# A nanobody against a helical surface of ZapA

An aspartate sits beside a hydrophobic stretch of helix in the target, the cell division protein ZapA from an Alphaproteobacteria bacterium. In the starting design, a nanobody loop gathered around this residue and hydrogen-bonded to it. All structures and binding effects described here were computed, and none has been checked by experiment.

Target sequence: MPEIEISIAGRNYRVACGPGEEQHLNAAARVIDIEAEALRRANGAIPESRLMLMSALIIADRLNGTEARLRALEETLQDTQRKLRISEAKLREAAASPPARPRDQANLFADDLAEDAIALLEQTADRLERLADRVAPAD

Starting nanobody: QVQLQESGGGLVQPGGSLRLSCAASGTNSRLFIAGWYRQAPGKERELVASIFLYGTISYAESVEGRFTISRDNVKNTLYLQMNSLKPEDTAMYYCRDLVTDSWGQGTQVTVSS

Co-folded model of the target and the binder:
């Protein structure tokens, strides 16, 4: 079993590593090193076990914050999709109505607003799909 | 080494408010994981509120809804806003840096009619 050497807050550790795991382990070690080094620089000499524990707690804190934000975005997405479905149904209903009054200034203005509303809804749906793609976890 | 100094304690009537401050000092001092603790006479020291670098906050059940912990990272200062104070909140209040396990000297809060 090959080993790789990782560095965390100025100390080296050898970690058993299977084929193809090297890049993943190095990336994880960098996440830990960032937090551990920040703690070491700010607080001076800290026992290694405490430094690692505090680093892990800070990483868990960041994970918790990220998960809370993800849930909030998912709720916003669901609410916006519901509002979009309602608005689309209203626009389809309006488009299926019989021809209204003869053309005049009010009718022309209303048609322009409907076209603007449709364009806005399409842009909003595209933005929501981009957000959904960004927050979906990769396996 | 981080050094911690609390202030803002005092005597207040029930229902009153106080704001505690904890100034952190020292080279590159930051309060990554910090909290407020309190100790009433004859009792064990207990956690009141804690705050983590990225925003996780916890409160003791007895103070939730009445107390608010916050932090100013520019001033390296931890705060505890205490509203709707009760006589059972009477205690010595301590600031703690959990990273270094450092404590301040404490500030007395007394709530009495």
């Amino acid at each position: 079993m090959p080993e790789i050497e990782i560095s965390i807050a100025g100390r080296n550790y050898r970690v058993a590593c299977g084929p193809g795991e090297e890049q993943h382990l190095n990336a994880a070690a960098r996440v830990i090193d960032i937090e551990a080094e920040a703690l070491r620089r700010a607080n001076g000499a800290i026992p290694e076990s405490r430094l690692m524990l505090m680093s892990a707690l800070i990483i868990a804190d960041r994970l918790n914050g990220t998960e809370a934000r993800l849930r909030a975005l998912e709720e916003t997405l669901q609410d916006t999709q519901r509002k979009l479905r309602i608005s689309e149904a209203k626009l389809r209903e309006a488009a299926a109505s019989p021809p209204a009054r003869p053309r005049d200034q009010a009718n022309l203005f209303a048609d322009d607003l409907a076209e603007d509303a449709i364009a806005l809804l399409e842009q909003t749906a595209d933005r929501l799909e981009r957000l959904a793609d960004r927050v979906a976890p990769a396996d | 080494q981080v050094q911690l100094q609390e202030s803002g304690g005092g005597l207040v009537q029930p229902g009153g408010s106080l704001r505690l401050s904890c100034a952190a000092s020292g080279t590159n001092s930051r309060l990554f994981i910090a909290g407020w603790y309190r100790q009433a006479p004859g009792k064990e020291r207990e956690l009141v509120a804690s705050i983590f670098l990225y925003g996780t906050i916890s409160y003791a059940e007895s103070v939730e809804g009445r107390f608010t912990i916050s932090r100013d990272n520019v001033k390296n200062t931890l705060y505890l806003q205490m509203n709707s104070l009760k006589p059972e909140d009477t205690a010595m209040y301590y600031c703690r840096d959990l990273v270094t396990d450092s404590w301040g000297q404490g500030t007395q809060v007394t709530v009495s009619s």

Numbering runs sequentially along each chain and follows no antibody scheme. The aspartate, ZapA Asp61, met Phe52, Leu53, Tyr54 and Thr56 of the nanobody's second binding loop, CDR2. In CDR1, Phe32 and Ile33 covered a hydrophobic patch that included ZapA Leu39, Met54, Leu57 and Ile58, while CDR3 reached ZapA Asn43 and Arg50. Each variant was made from, and compared with, the best design so far, called the working design.

## Asp61 and the hydrophobic patch

The change T56V reduced predicted binding. Nanobody Thr56 had hydrogen-bonded to ZapA Asp61 through both its backbone and its side chain, and the variant could not be placed reliably on the target. Valine has nearly the shape of threonine but carries a methyl in place of the hydroxyl, so the missing side-chain bond is the likely cause.

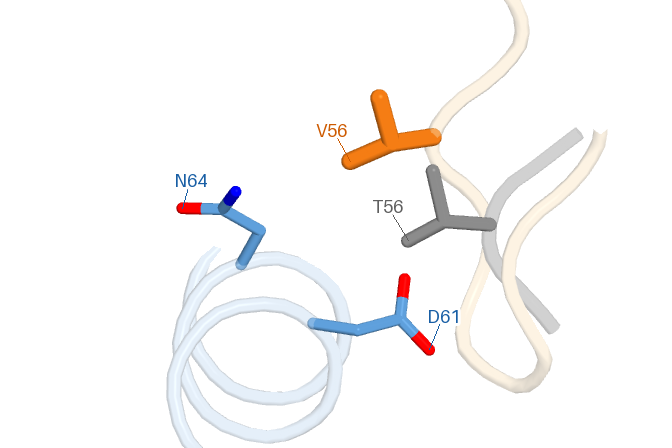
T56V near ZapA Asp61 and Asn64, with the old side chain gray, the new one orange and target residues blue. Dashes in these pictures mark polar contacts in a single prediction; the discussion ignores those that don't recur across predictions.

F32L+Y54S ranked lower than the starting design and gave no dependable pose. Nanobody Phe32 had rested against ZapA Ala38, Leu39, Ala42 and Ile58. Tyr54 had lain across ZapA Ile58, Asp61 and Arg62 while hydrogen-bonding to Glu35. Serine is probably too short to do both, although the effects of the two changes could not be separated.

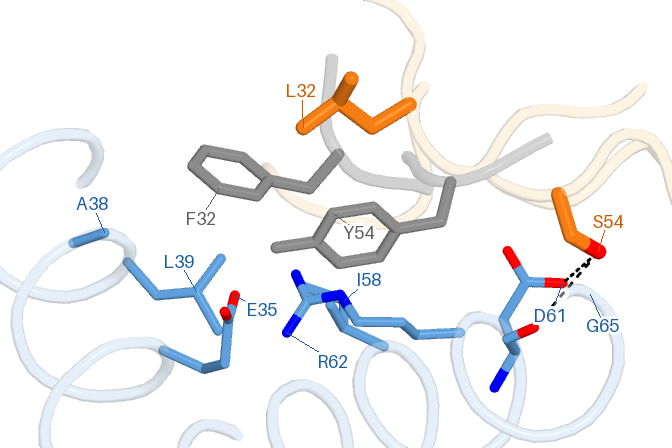
F32L+Y54S, with ZapA Glu35, Leu39, Ile58, Asp61 and Arg62.

With S29Q+F32A+L98F, computed binding went up, and this variant became the working design. The new side chains explained little: Gln29 only brushed ZapA Ala42 and Asn43, Ala32 gave up most of the phenylalanine's packing, and Phe98 kept the backbone hydrogen bond to ZapA Arg50. Elsewhere, nanobody Arg30 gained a salt bridge to ZapA Glu35, while Leu53 lost its backbone bond to Asp61. The loops may have settled differently, but no single change could be credited.

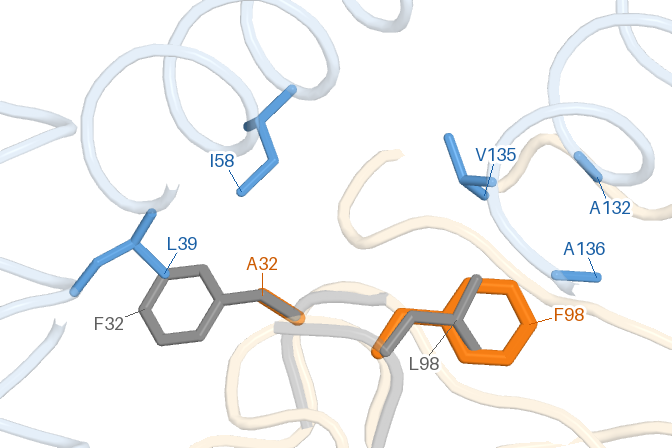
F32A+L98F near ZapA Leu39, Ile58 and Val135, with the old binder laid onto the new pose.

R30A+V99H ranked far lower than the working design, and its placement was uncertain. Alanine removed the charge that had paired with ZapA Glu35. Histidine put a larger, polar ring where nanobody Val99 had fitted against ZapA Leu39 and Met54. Either change could have accounted for the drop.

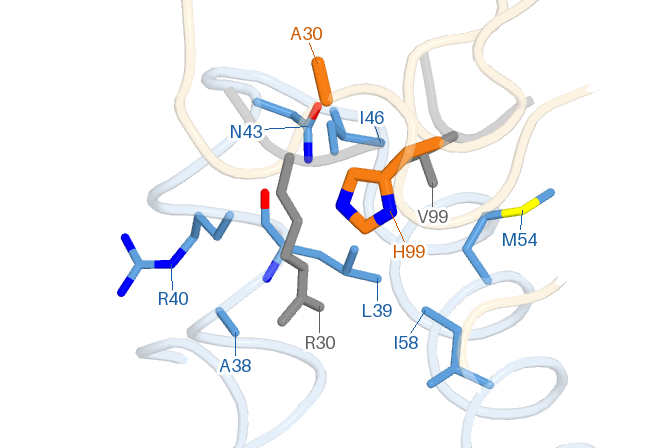
R30A+V99H laid onto the earlier design's pose, near ZapA Leu39, Asn43 and Met54.

Predicted binding was greatly reduced by F52K+F98W, for which no reliable complex emerged. Nanobody Phe52 had covered ZapA Leu57 and Asp61, and a flexible, charged lysine may have replaced that flat surface poorly, even beside an aspartate. Phe98 had bonded to ZapA Arg50 through its backbone, which tryptophan could also do in principle, but the larger ring may have carried its own cost.

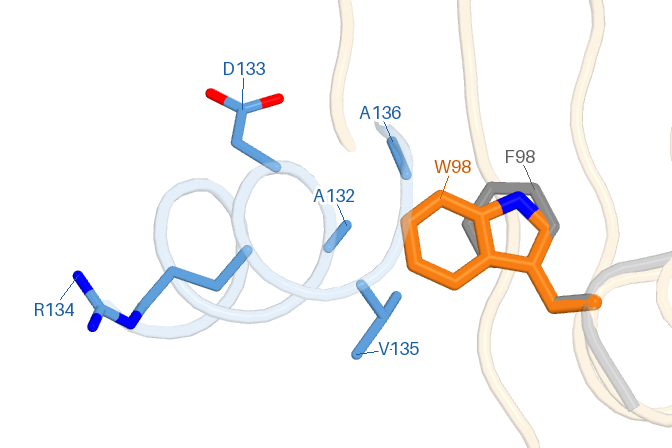
F98W laid onto the earlier design's pose, beside ZapA Ala132 through Ala136.

## CDR2 between Glu35 and Asp61

G55Y sent computed binding sharply down. Nanobody Gly55 had only grazed ZapA Asp61, and the variant had no trustworthy pose from which to read new contacts. Glycine permits tight turns and takes little room, so the loop, with the neighbors it had in this design, may have been unable to accommodate a tyrosine.

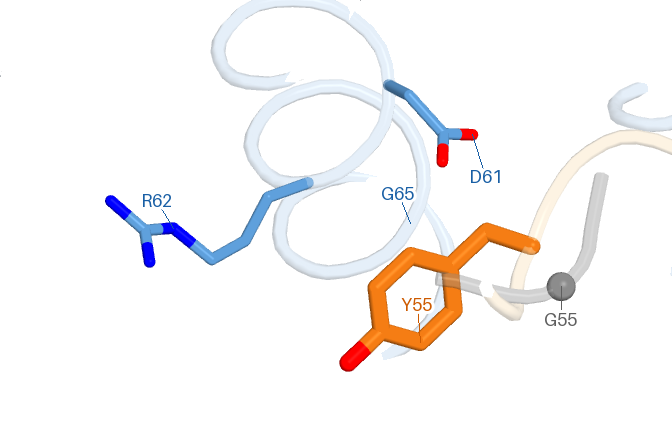
G55Y laid onto the earlier design's pose, near ZapA Asp61, Arg62 and Gly65.

L53K improved predicted binding and was carried forward. Nanobody Leu53 had made only glancing contact with ZapA Glu35, Ile58 and Asp61. Lys53 formed a salt bridge with Glu35, lay against Ile58 and restored the backbone bond to Asp61. Lysine probably suited the spot because its hydrocarbon stem ends in a positive charge. Meanwhile, nanobody Arg30 traded its Glu35 salt bridge for packing against ZapA Ala42, and Tyr54 gained packing against Glu35.

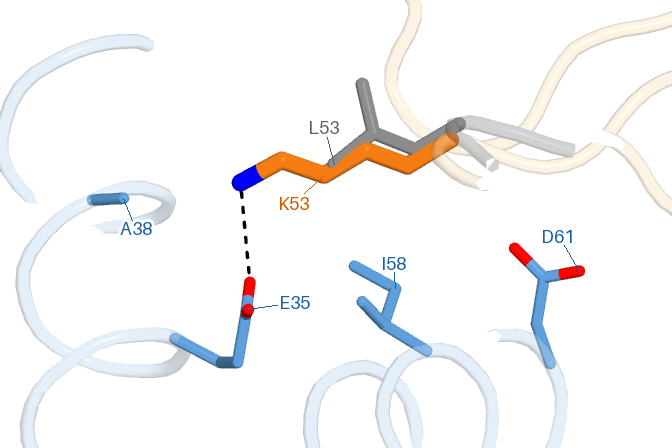
L53K, with ZapA Glu35, Ala38, Ile58 and Asp61.

The variant Y54R+F98M ranked lower. Nanobody Arg54 made a salt bridge with ZapA Asp61, but it lost the tyrosine's contacts with Glu35, Ile58 and Arg62 and came close to the like charge of ZapA Arg69. Thr56 also exchanged its backbone bond to Asp61 for packing. Since Met98 kept the backbone bond to ZapA Arg50, the contacts pointed toward position 54, though the paired changes left this unproven.

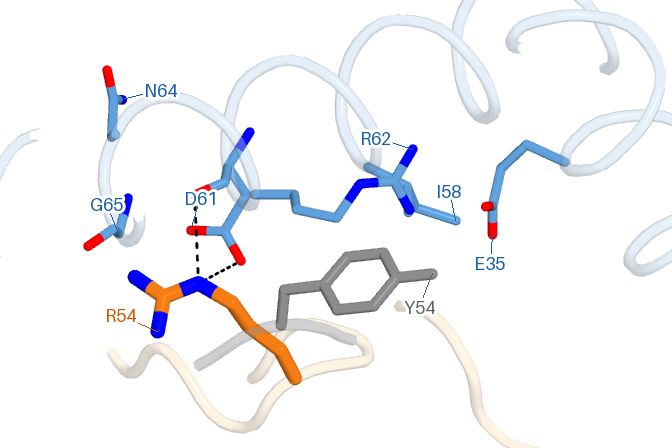
Y54R, with ZapA Glu35, Ile58, Asp61 and Arg62.

## The loops around Leu39 and Ile58

Computed binding went down with A32I. Nanobody Ile32 packed against ZapA Leu39, which alanine had scarcely reached, and Asn28, Arg30 and Val99 gained contacts with ZapA Asn43. However, Thr56 lost its backbone bond to Asp61. Added bulk may have shifted the nanobody toward Asn43 at the expense of CDR2, so that the new contacts brought no net gain.

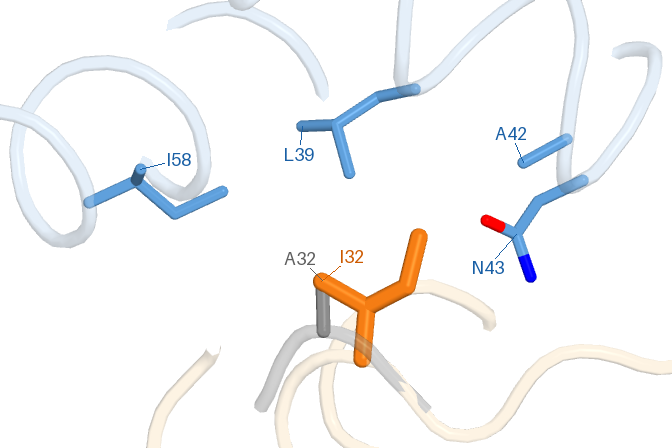
A32I, with ZapA Leu39, Ala42, Asn43 and Ile58.

Y54T+T100W greatly reduced predicted binding and left the pose unresolved. Threonine retains a hydroxyl but probably could not span the distance from ZapA Glu35 to Arg62 as nanobody Tyr54 had. Tryptophan also added considerable bulk where Thr100 had met ZapA Asn43, so the loss could not be assigned to one position.

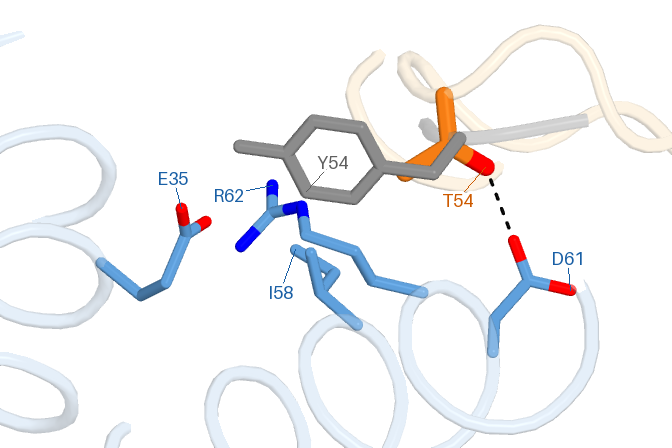
Y54T, with ZapA Glu35, Ile58, Asp61 and Arg62.

The single change Y54N ranked far lower and yielded no convincing placement. This variant isolated nanobody position 54. Asparagine can form hydrogen bonds, but it lacks both the reach that took tyrosine to ZapA Glu35 and the ring that covered Ile58, Asp61 and Arg62. A need for that combination would also fit the serine, arginine and threonine variants.

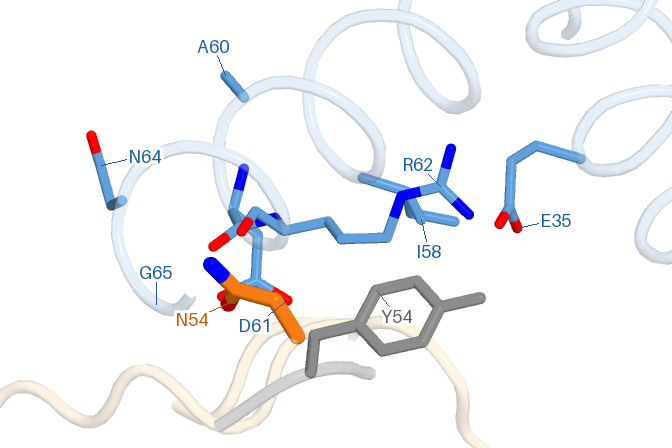
Y54N laid onto the earlier design's pose, near ZapA Glu35, Ile58, Asp61 and Arg62.

For N28V+K53F+D101K, computed binding went down steeply, and the complex could not be modeled with confidence. Valine removed the amide with which nanobody Asn28 had bonded to the backbone of ZapA Arg41. Phenylalanine could not form the salt bridge to ZapA Glu35, and Lys101 reversed a charge at the fringe of ZapA Arg50. Any of these could have contributed.

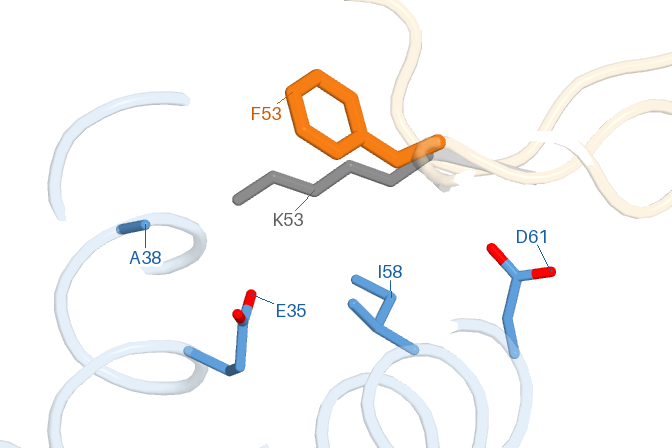
K53F, with ZapA Glu35, Ala38, Ile58 and Asp61.

I33M+D97N ranked far below the working design. Nanobody Met33 kept the isoleucine's packing against ZapA Leu57 and Ile58 and added Met54. Asn97, like the aspartate before it, only skimmed ZapA Asn43, against which Val99 now packed. These contacts did not explain the loss.

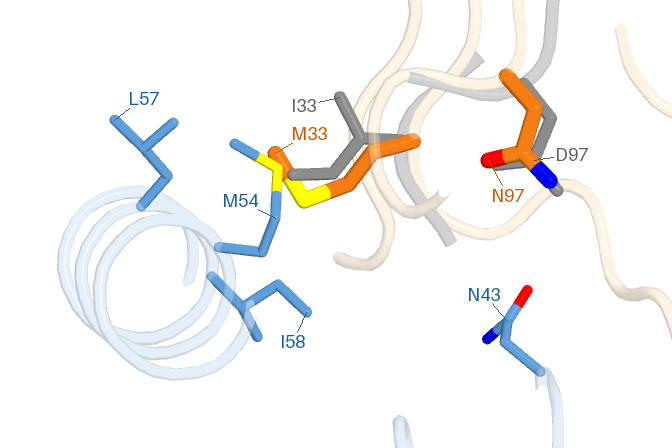
I33M+D97N, with ZapA Asn43, Met54, Leu57 and Ile58.

Predicted binding was much reduced by V99K, and no credible pose was found. Nanobody Val99 had nestled against ZapA Leu39 and Met54 while its backbone bonded to Arg50. Lysine would bring a positive charge onto that nonpolar surface, close to the arginine. Together with the earlier histidine variant, this suggested a preference for a compact hydrophobic side chain.

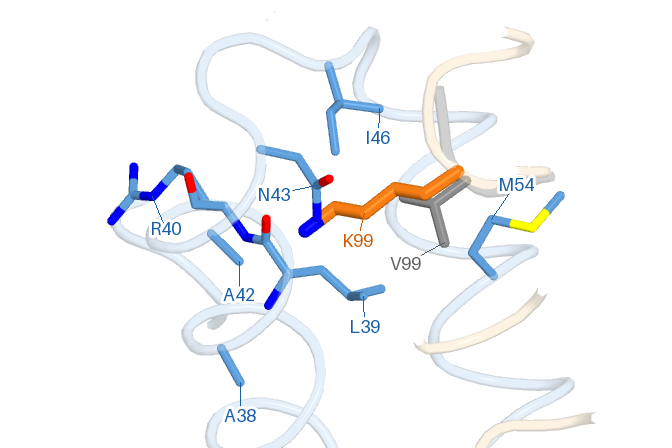
V99K laid onto the earlier design's pose, near ZapA Leu39, Asn43, Ile46 and Met54.

## The CDR2 turn and the Asp61 helix

K53I ranked lower. Nanobody Ile53 made only marginal contact with ZapA Ile58 and Asp61, losing the lysine's packing, its backbone bond and its salt bridge to Glu35. It thus resembled the original leucine, supporting the inference that this position benefited from charge and reach more than from hydrophobicity alone.

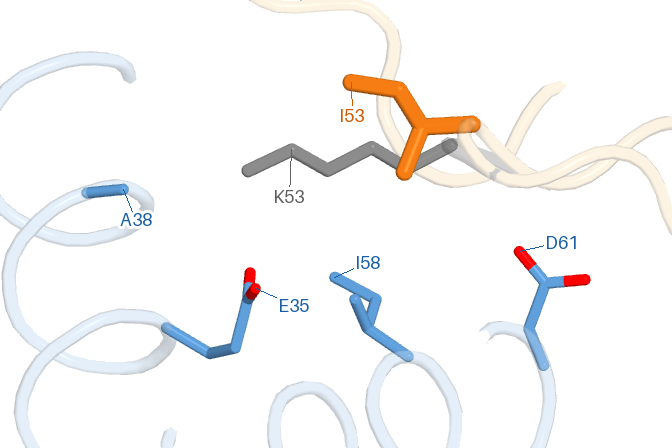
K53I, with ZapA Glu35, Ala38, Ile58 and Asp61.

With F52W+G55Y, computed binding went up, and both changes were kept. Nanobody Trp52 covered ZapA Leu57 and Asp61 as phenylalanine had. Tyr55 made a backbone hydrogen bond to Asp61 and stretched along the helix over Asp61, Asn64, Gly65 and Ala68. Nanobody Arg96 also no longer sat close to the like charge of ZapA Arg50.

G55Y alone had ranked far lower in a design containing Phe52 and Leu53. Its effect therefore appeared to depend on its neighbors: Trp52, Lys53 or both may have positioned the loop so that the ring could lie against the helix.

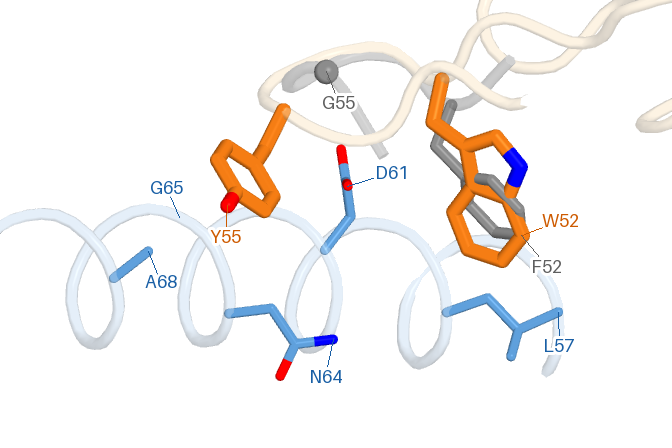
F52W+G55Y, with ZapA Leu57, Asp61, Asn64, Gly65 and Ala68.

## The interface as a whole

The best design carried S29Q+F32A+F52W+L53K+G55Y+L98F. It ranked far higher than the starting nanobody, and its interface was predicted with confidence.

Final nanobody: QVQLQESGGGLVQPGGSLRLSCAASGTNQRLAIAGWYRQAPGKERELVASIWKYYTISYAESVEGRFTISRDNVKNTLYLQMNSLKPEDTAMYYCRDFVTDSWGQGTQVTVSS

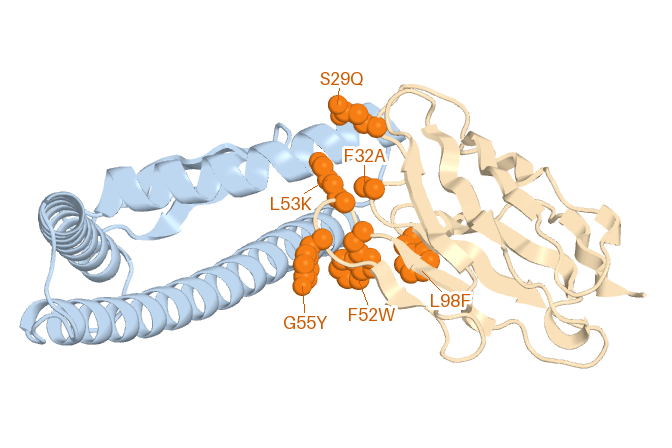
The final complex, with ZapA pale blue, the nanobody pale orange and side chains that differ from the start as orange spheres.

The predictions favored a CDR2 loop that surrounded ZapA Asp61 with hydrogen bonds, from the backbone at nanobody positions 54 to 56 and from the hydroxyl of Thr56. Around this center they favored an aromatic residue at 52 against ZapA Leu57, lysine at 53 to pair with Glu35, and tyrosine at 54 to reach Glu35 while covering Ile58 and Arg62. Tyrosine at 55 extended the interface toward ZapA Ala68, but was favored only in the company of Trp52 and Lys53.

Across the hydrophobic patch, the preferred design kept nanobody Ile33 against ZapA Ile58, Val99 against Leu39 and Met54, and Thr100 against Asn43, with the backbone at 98 and 99 bonded to Arg50. Alanine was preferred to isoleucine at nanobody position 32. The predictions argued against a positive charge at 99, a purely hydrophobic residue at 53, replacement of Tyr54, and extra packing gained at the cost of hydrogen bonds to ZapA Asp61.